Biochemist: The target is the Nucleotidyltransferase domain protein from Coriobacteriia, possibly one domain of it, and the binder is an 80-residue minibinder. All the structures and binding outcomes discussed here are computed predictions, and none has been measured.
Target sequence: MGDTVVSLAQLEDELKRLVGKYHAQAAYLFGSYARSEAHPDSDLDVLIVGGPDFHAPNVFAIAEELHLRFQKPVDVYEIREIERESLFYGSVMRDRLRVAWSKTTPTASPPSGAWDLSSSLMCENTG
Starting binder sequence: QPPPPPPPPPPIPAGPSSLEDIYAYLDARYEESLKIYRERRRLMEAQGPSAEEERRAERRFKRRLRRPFLAMRRRARRAQ

The two are predicted to dock like this:
């Protein structure tokens, strides 16, 4: 285990890479790192917003890569894994700090089918 | 009473045909593991847990699955 606290810049750099590698949409810190209360013994707590191309079991691959890079205990959750009615969900949403996101801006129109996040939220027909 | 430990993930079926098929299998098995865990947790008496207690329970569950799922993923990738 390392005897230091991982810097926010290091976490941003690595999480931007992992968001791209695993086809996630965003990564957030939560817990003590997000609250600037981390100690050398603190776990890294990461929330992933996965989206349509993300395979949920890859939270474990992300955790492994972060653990190997920073020598810290790491817990990674994908947002749909956390029950929305839970106290844990509320705590995570209040504390979260966005540190990485993947943005693809279409130059003309979305790919075939309007499945981007905004179209999905507008109750698009399944046709 | 503490919730029972989650079941281990099922083994990868012999001879998956493509990497996409393997990921679909892993996705389905992971979703099933989550469903079983959440049903077992709800069946425990009303715990009234704090957010931190819920976080600890989620951590224990996820950490018990981590090694088996990484091993399955590695074996599946080598078979491709």
The first substitution is p.Lys62Phe, in helix 2 of the binder. What does Lys62 touch, and what does the change do?

Structural biologist: The starting binder has no reliable predicted pose, so Lys62 can't be assigned any contacts. The variant is expected to be a weaker binder, and it too lacks a dependable pose. Phe gives up a positive charge for an aromatic ring, which may be the cost, but no contacts are available to test that. The parent sequence is unchanged.

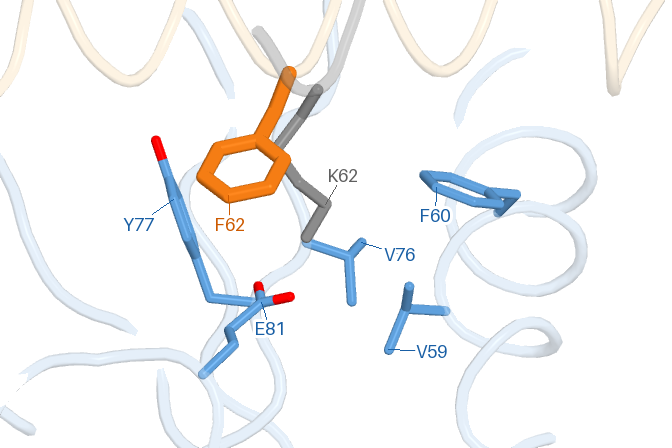
Close-up of p.Lys62Phe, with the old side chain in gray, the new one in orange and the target's Val59, Phe60, Val76, Tyr77 and Glu81 in blue. Each close-up shows one of several predicted models, with close polar atoms joined by dashes; the text counts only contacts that most of the models share.

Biochemist: The second round is p.Asp27His/p.Glu31Met/p.Leu65Glu: two acidic residues in helix 1 and a leucine in helix 2. Are their contacts known?

Structural biologist: Not yet, since the parent sequence is still the starting one. Together the three substitutions are expected to reduce affinity, and the prediction again settles on no pose. Putting a charge in place of greasy Leu65 could hurt if that side chain is buried, but the round can't separate the three. None is kept.

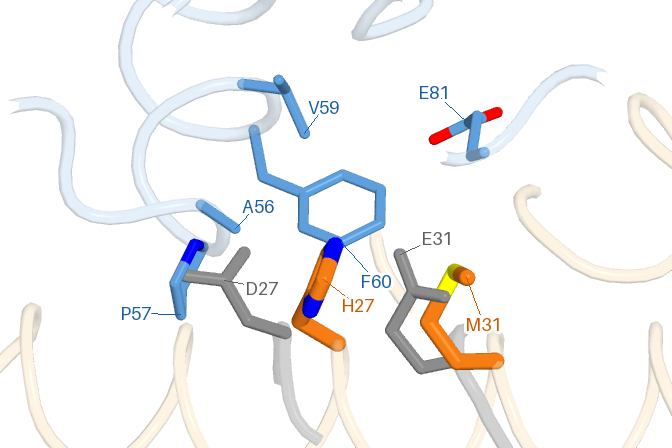
Close-up of p.Asp27His and p.Glu31Met, the old binder laid onto the new pose, with the target's Ala56, Pro57, Val59, Phe60 and Glu81.

Biochemist: Next is p.Asp27Asn/p.Glu31Ser/p.Arg42Gln, all in helix 1. Each swaps a charged side chain for a neutral polar one, again with no known starting contacts.

Structural biologist: This variant is also expected to be a weaker binder, and no trustworthy pose emerges. All three changes remove charge, so lost electrostatic attraction is a reasonable guess, though not one the model can tie to a residue. The parent sequence stays put.

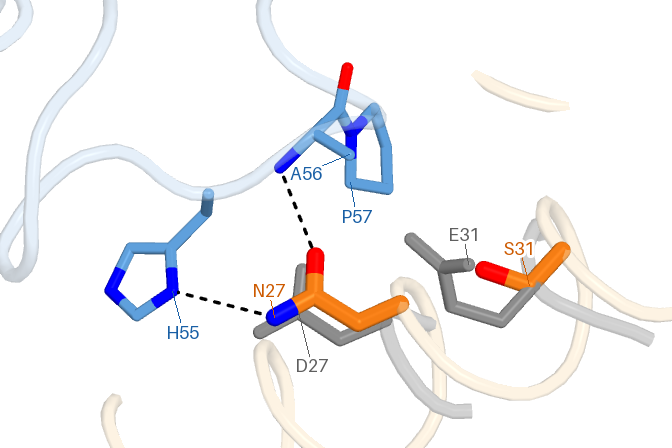
Close-up of p.Asp27Asn and p.Glu31Ser, with the target's His55, Ala56 and Pro57.

Biochemist: Now p.Tyr30His/p.Arg38Asn/p.Glu58Met. Tyr30 and Arg38 are in helix 1 and Glu58 is in helix 2, and their contacts are equally undefined.

Structural biologist: This triple is expected to enhance affinity, and the predicted interface now comes into focus. His30 lies against the target's Ala56, Pro57 and Phe60 and hydrogen-bonds to Glu81. Asn38 rests on Glu83, while Met58 covers Tyr77, Glu81 and Phe88. Met is uncharged and greasy, so it probably suits those aromatic neighbors better than Glu did, but the gain belongs to the set. All three are carried forward.

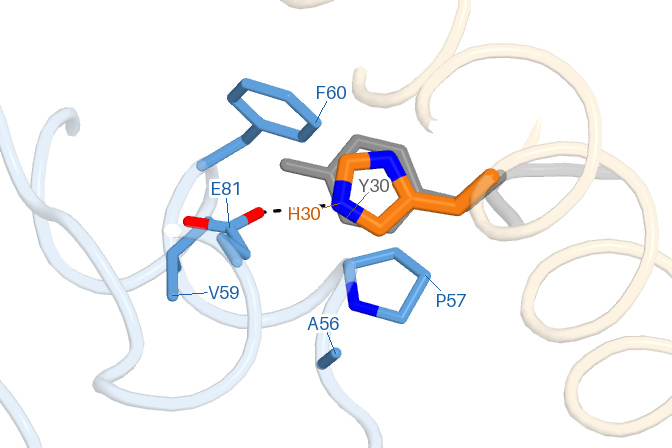
Close-up of p.Tyr30His, with the target's Ala56, Pro57, Val59, Phe60 and Glu81.

Biochemist: With those three in the parent sequence, consider p.Pro49Val/p.Lys62Ile/p.Arg66Gly. Pro49, in the loop between the helices, only grazes the target's Leu87. What do the two helix 2 residues do?

Structural biologist: Lys62 packs against Phe60, Tyr77 and Glu81, forms a salt bridge with Glu81 and hydrogen-bonds to the backbone of Val76. Arg66 packs on Phe60 and Ala63 and hydrogen-bonds to the backbone of Val74. The variant is expected to be a much weaker binder, and its pose is lost. Ile can't pair with Glu81 and Gly has no side chain to offer, so either could contribute. The parent sequence is retained.

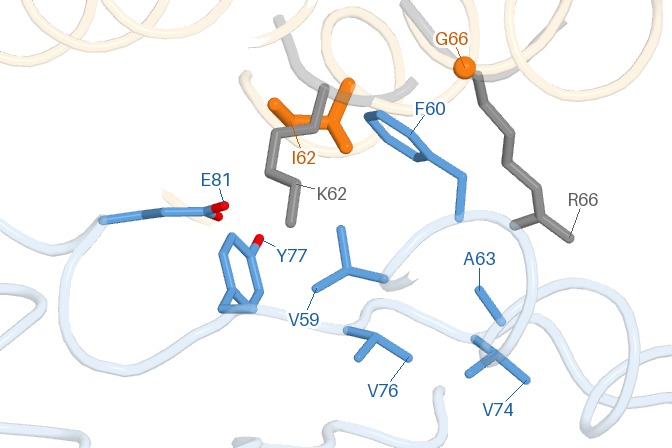
Close-up of p.Lys62Ile and p.Arg66Gly, with the target's Val59, Phe60, Ala63, Val74, Val76, Tyr77 and Glu81.

Biochemist: Then p.Ala51Ile/p.Arg59His/p.Lys62Trp, all in helix 2. Ala51 sits on Leu87, Arg59 forms salt bridges with Asp43 and Asp75 and packs on Asp75, and Lys62 has the contacts just described.

Structural biologist: Affinity is expected to fall sharply, with no credible pose left to inspect. Trp can fill space but can't replace the charge of Lys62 opposite Glu81, and that is one likely factor among three. Nothing is carried over.

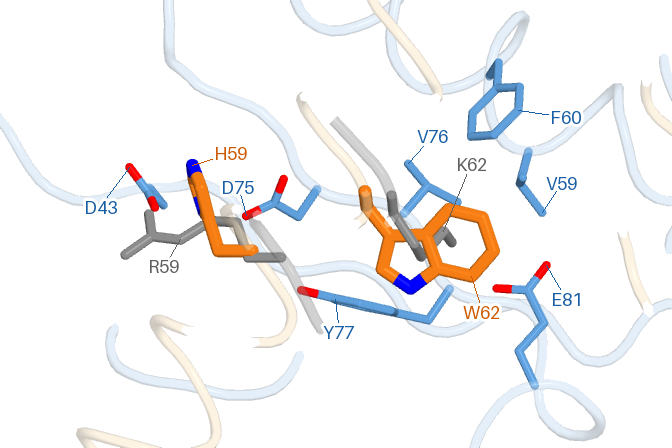
Close-up of p.Lys62Trp and p.Arg59His, with the target's Asp43, Val59, Phe60, Asp75, Val76, Tyr77 and Glu81.

Biochemist: What about p.Leu26Ser/p.Ser50Ile/p.Ala51Asn? Leu26 in helix 1 makes slight contact with Pro57, Ser50 in the loop makes slight contact with Leu87, and Ala51 packs on Leu87.

Structural biologist: The triple is expected to be a far weaker binder, and the pose dissolves. Ser and Asn bring polarity to spots that face Pro57 and Leu87, which may be unfavorable. Which substitution matters most is unresolved, and the parent sequence stands.

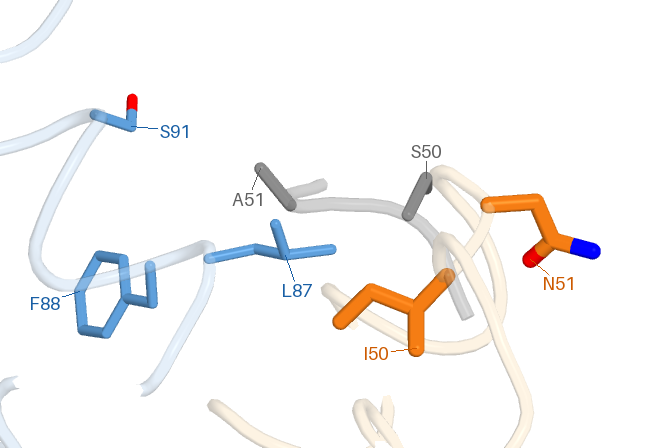
Close-up of p.Ala51Asn and p.Ser50Ile, the variant laid onto the earlier design's pose, with the target's Leu87, Phe88 and Ser91.

Biochemist: The next round is p.Asp27Ser/p.His30Asn/p.Ala51Leu. Asp27 hydrogen-bonds to and packs on the target's His55, His30 contacts Ala56, Pro57, Phe60 and Glu81, and Ala51 again meets Leu87.

Structural biologist: A large drop in affinity is expected, and no binding mode can be read with confidence. Leu is greasy like its neighbor Leu87 but bulkier than Ala, so crowding is possible. The losses of Asp27 and His30 are equally plausible causes. The parent sequence remains in place.

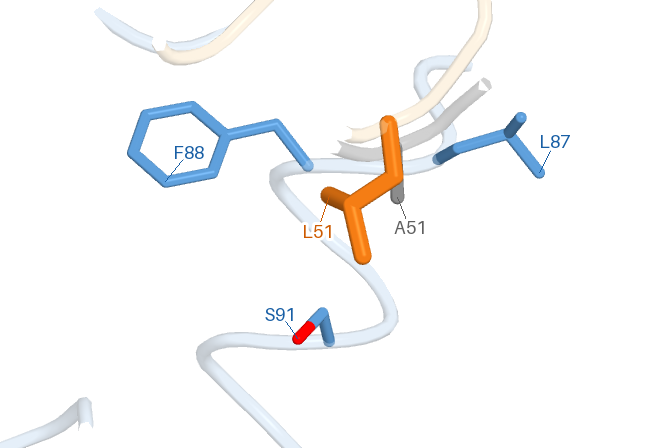
Close-up of p.Ala51Leu, with the target's Leu87, Phe88 and Ser91.

Biochemist: Here is a single change in helix 1, p.Tyr23Gln. Tyr23 packs on the target's His55 and Asn58 and hydrogen-bonds to Asn58.

Structural biologist: Alone, it is expected to make a much weaker binder, and the predicted pose disappears. Gln is polar but has no aromatic ring, so the loss of Tyr23's packing surface is the likely reason. With nothing else altered, the effect belongs to this position. Tyr23 is kept.

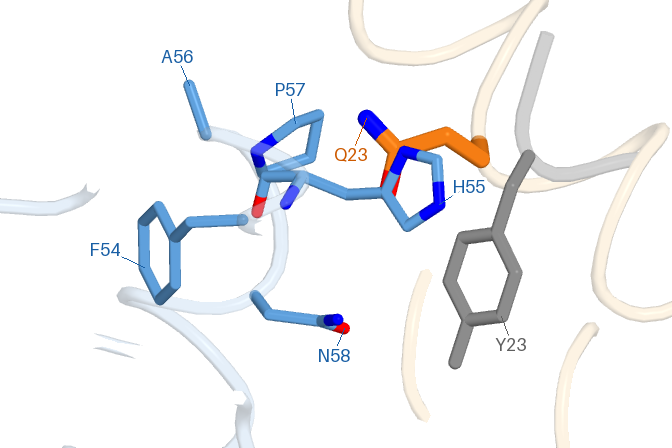
Close-up of p.Tyr23Gln, the variant laid onto the earlier design's pose, with the target's Phe54, His55, Ala56, Pro57 and Asn58.

Biochemist: Consider p.Arg41Gly/p.Arg59Lys/p.Phe69Met. Arg41 in helix 1 forms a salt bridge with Glu83 and packs on Glu83 and Ser86. In helix 2, Arg59 pairs with Asp43 and Asp75, and Phe69 packs on Pro57 and Phe60.

Structural biologist: The combination is expected to reduce affinity severely, without a pose to examine. Lys keeps the positive charge at 59, whereas Gly removes it entirely at 41, so the missing partner for Glu83 is a fair suspect. That remains unproven, and the parent sequence doesn't change.

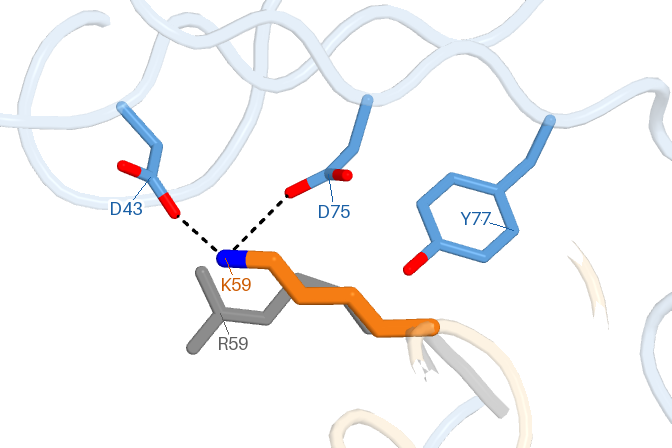
Close-up of p.Arg59Lys, with the target's Asp43, Asp75 and Tyr77.

Biochemist: Next, p.His30Asn/p.Ala51Val/p.Arg59Ser. The old contacts are as before: His30 with Ala56, Pro57, Phe60 and Glu81, Ala51 with Leu87, and Arg59 with Asp43 and Asp75.

Structural biologist: This one is expected to bind far more weakly, and the model finds no firm pose. Ser has no charge to offer the two aspartates, which probably counts against it. The other two changes cloud the attribution, and all three are dropped.

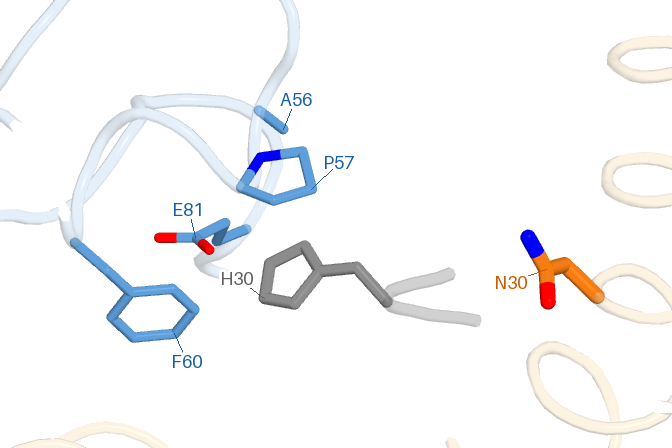
Close-up of p.His30Asn, the variant laid onto the earlier design's pose, with the target's Ala56, Pro57, Phe60 and Glu81.

Biochemist: And p.Lys62Trp/p.Phe69Tyr/p.Arg73Lys, along helix 2? Lys62 pairs with Glu81, Phe69 packs on Pro57 and Phe60, and Arg73 packs on Ala61 and hydrogen-bonds to the target's Tyr22.

Structural biologist: Affinity is expected to drop by a wide margin, and the interface can't be modelled reliably. Tyr and Lys are close relatives of the residues they replace, so Trp's missing charge at 62 looks the likeliest problem. That is inference, not isolation. The parent sequence holds.

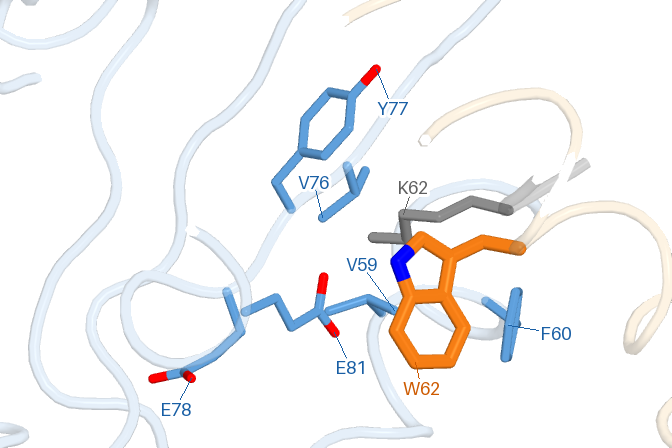
Close-up of p.Lys62Trp, with the target's Val59, Phe60, Val76, Tyr77, Glu78 and Glu81.

Biochemist: Now p.Ala28Arg/p.Arg55Lys/p.Arg73Leu. Ala28 in helix 1 has no lasting contact with the target. In helix 2, Arg55 packs on Phe88, and Arg73 touches Tyr22 and Ala61.

Structural biologist: The set is expected to be a much stronger binder. Lys55 keeps its packing on Phe88 and adds a salt bridge with Asp45. Arg28 still touches nothing steadily, and Leu73 only brushes Pro57, Asn58 and Ala61. Elsewhere, Arg66 now pairs with Asp75 but leaves Ala63, Arg74 pairs with Glu64, and His30 also packs on Glu81. The new pairings of opposite charges probably help, though no single substitution can claim the gain. All three join the parent sequence.

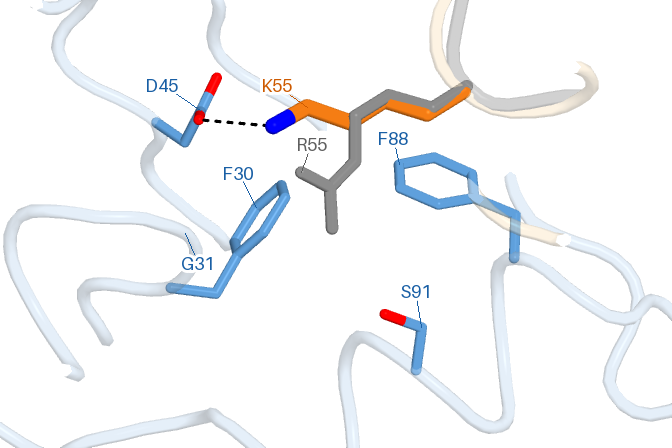
Close-up of p.Arg55Lys, with the target's Phe30, Gly31, Asp45, Phe88 and Ser91.

Biochemist: From that updated parent, take p.Glu45Leu/p.Pro49Ala/p.Arg59Gly. Glu45 in helix 1 lightly touches Glu85 and Ser86, Pro49 skims Leu87, and Arg59 bridges to Asp43 and packs on Asp75.

Structural biologist: It is expected to be a far weaker binder, although a pose survives this time. Leu45 and Ala49 hold no steady contact, and Gly59 merely skirts Asp75 and Tyr77. Arg66 also loses its salt bridge with Asp75. Fewer charge pairs with the target's aspartates would fit the decline, but the changes came together. The parent sequence is kept.

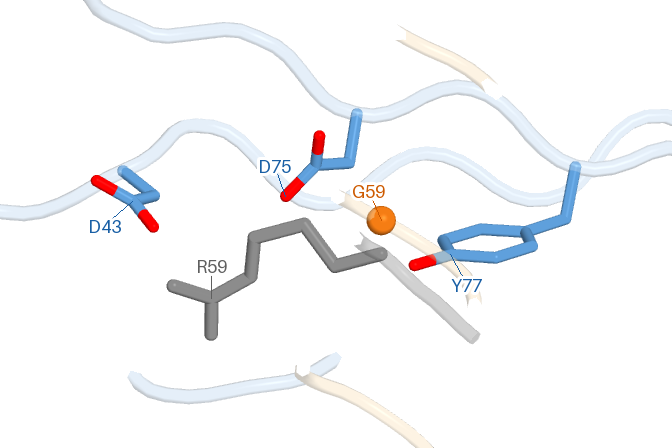
Close-up of p.Arg59Gly, with the target's Asp43, Asp75 and Tyr77.

Biochemist: The next substitution stands alone: p.Leu34Ile, in helix 1. Leu34 packs on the target's Glu81.

Structural biologist: It is expected to enhance affinity. Ile34 keeps the same packing on Glu81, and nearby Asn38 gains a hydrogen bond to the backbone of Glu81. Leu and Ile match in size and greasiness, so the extra bond may account for the benefit, but the contacts don't show why Ile brings it about. Ile34 enters the parent sequence.

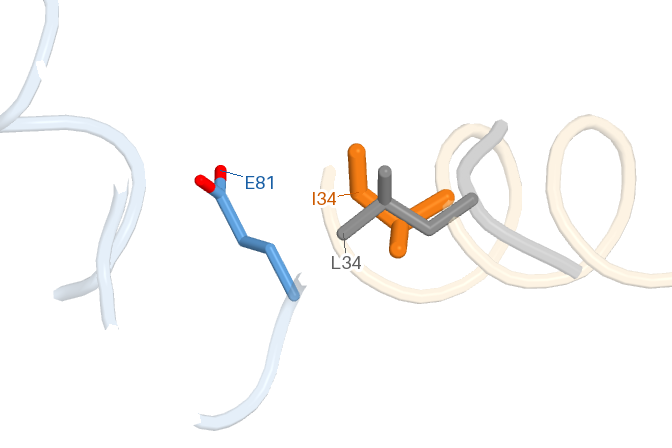
Close-up of p.Leu34Ile, with the target's Glu81.

Biochemist: With Ile34 in place, what of p.Tyr23Gln/p.Leu26Val/p.Glu54Gln? Tyr23 contacts His55 and Asn58, Leu26 packs on Pro57, and Glu54 in helix 2 packs on Leu87 and hydrogen-bonds to the backbone of Leu87 and Phe88.

Structural biologist: A steep loss of affinity is expected. Val26 and Gln54 keep the contacts of their predecessors, but Gln23 holds none. His30 and Asn38 also lose their contacts with Glu81, and Asn38 leaves Glu83. New contacts from Arg41 to Glu83 and Arg66 to Ala63 don't compensate. The missing aromatic ring at 23 is the likeliest cause, in line with the same change made alone. The parent sequence stays.

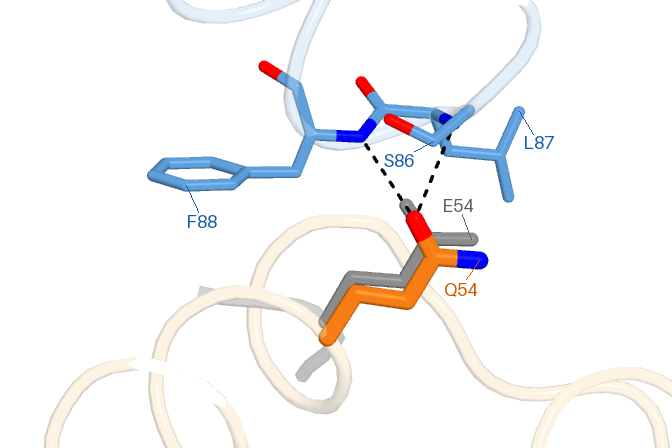
Close-up of p.Glu54Gln, with the target's Ser86, Leu87 and Phe88.

Biochemist: Then p.Ser18Thr/p.Leu26Val/p.Arg66Ala. Ser18, in the loop before helix 1, has no steady contact. Leu26 packs on Pro57, while Arg66 packs on Phe60, pairs with Asp75 and hydrogen-bonds to the backbone of Val74.

Structural biologist: The variant is expected to be a much weaker binder. Thr18 remains without a steady contact and Val26 still packs on Pro57. Ala66 retains only Phe60, and Phe69 comes away from Pro57. Ala has neither charge nor reach, so the lost Arg66 interactions are the probable reason. None of the three is adopted.

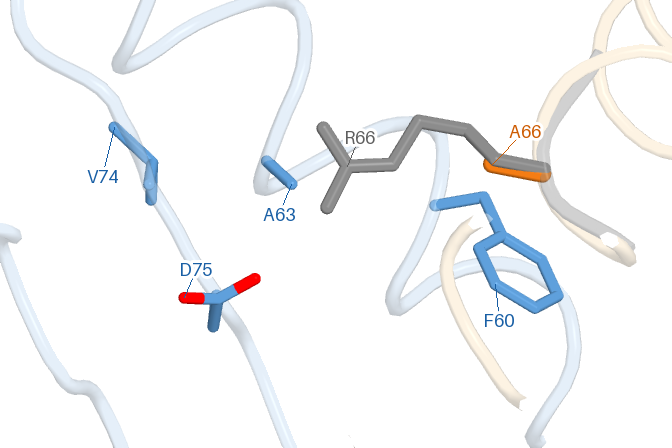
Close-up of p.Arg66Ala, with the target's Phe60, Ala63, Val74 and Asp75.

Biochemist: Try p.Pro13Val/p.Tyr23Gln/p.Ser33Asp. Pro13 in the leading loop and Ser33 in helix 1 have no steady contact, whereas Tyr23 has its usual ones with His55 and Asn58.

Structural biologist: Affinity is expected to decrease greatly. None of the three new residues makes a steady contact, and Leu26 loses Pro57. Arg66 trades its salt bridge with Asp75 for one with Glu64 and packs on Ala63. Losing the Tyr23 ring again offers the simplest explanation, though the others may add to it. The parent sequence is untouched.

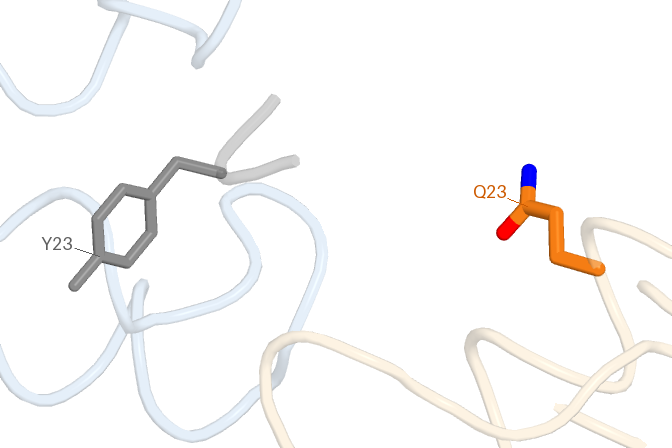
Close-up of p.Tyr23Gln, the old binder laid onto the new pose, with no target residue close enough to be drawn.

Biochemist: Next comes p.Asp27Glu/p.Glu54Lys/p.Leu70His. Asp27 holds His55, Glu54 holds the Leu87 and Phe88 stretch, and Leu70 in helix 2 packs on Phe60, Ala61 and Glu64.

Structural biologist: It is expected to be a far weaker binder, and the whole pose shifts. Glu27 packs on Pro57 instead of His55, Lys54 has no steady contact, and His70 keeps Phe60 and hydrogen-bonds to Glu64. Tyr37 picks up Tyr77, but Arg41 gives up its salt bridge with Glu83 for packing on Phe88, and His30 loses Pro57 and Glu81. Reversing the charge at 54 is a plausible culprit, not a proven one. The parent sequence is therefore the best design overall, with His30, Asn38, Met58, Arg28, Lys55, Leu73 and Ile34 as its changes from the start.

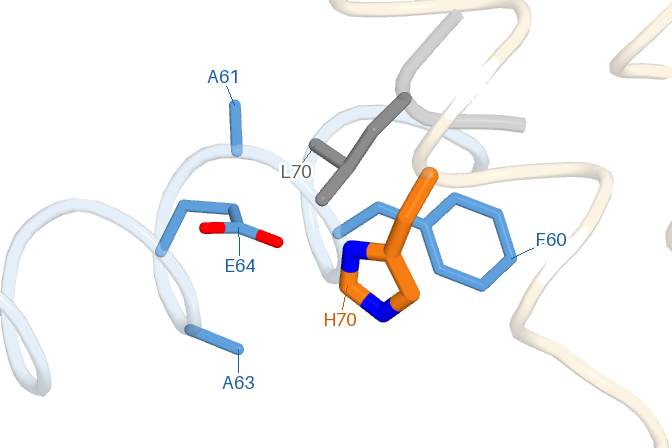
Close-up of p.Leu70His, with the target's Phe60, Ala61, Ala63 and Glu64.

Biochemist: What does that final sequence look like, and what does this target want from a binder?
Final binder sequence: QPPPPPPPPPPIPAGPSSLEDIYAYLDRRHEESIKIYNERRRLMEAQGPSAEEEKRAMRRFKRRLRRPFLAMLRRARRAQ

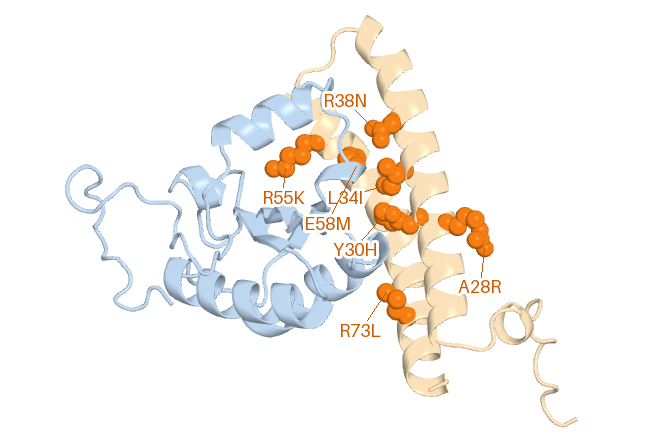
The whole final complex, with the target in pale blue, the binder in pale orange and the side chains that differ from the start as orange spheres.

Structural biologist: The predictions favor two helices that combine greasy packing with well-placed charge. In helix 1, position 23 wants an aromatic residue: Tyr to Gln is costly even alone. Asp27 and His30 serve His55 and the patch of Ala56, Pro57, Phe60 and Glu81, and their replacements fare poorly, though only in combinations. Ile34 is preferred over Leu in a direct comparison, and Arg41 supplies a positive charge for Glu83.

In helix 2, the acidic target residues favor positive side chains: Lys55 for Asp45, Arg59 for Asp43 and Asp75, Lys62 for Glu81, and Arg66 for Asp75. Charge alone may not suffice, since Lys at 59 appears only in a losing set. Phe, Ile and Trp all do badly at 62, but only Phe was tried alone, before a pose existed. Met58, Phe69 and Leu70 supply greasy contact, and small Ala51 suits Leu87, with every replacement there falling in a losing combination.

So the predictions advise against removing the ring at 23, stripping positive charge from 59, 62 or 66, or enlarging residue 51. Except at 23, those warnings rest largely on grouped changes and deserve single-substitution tests.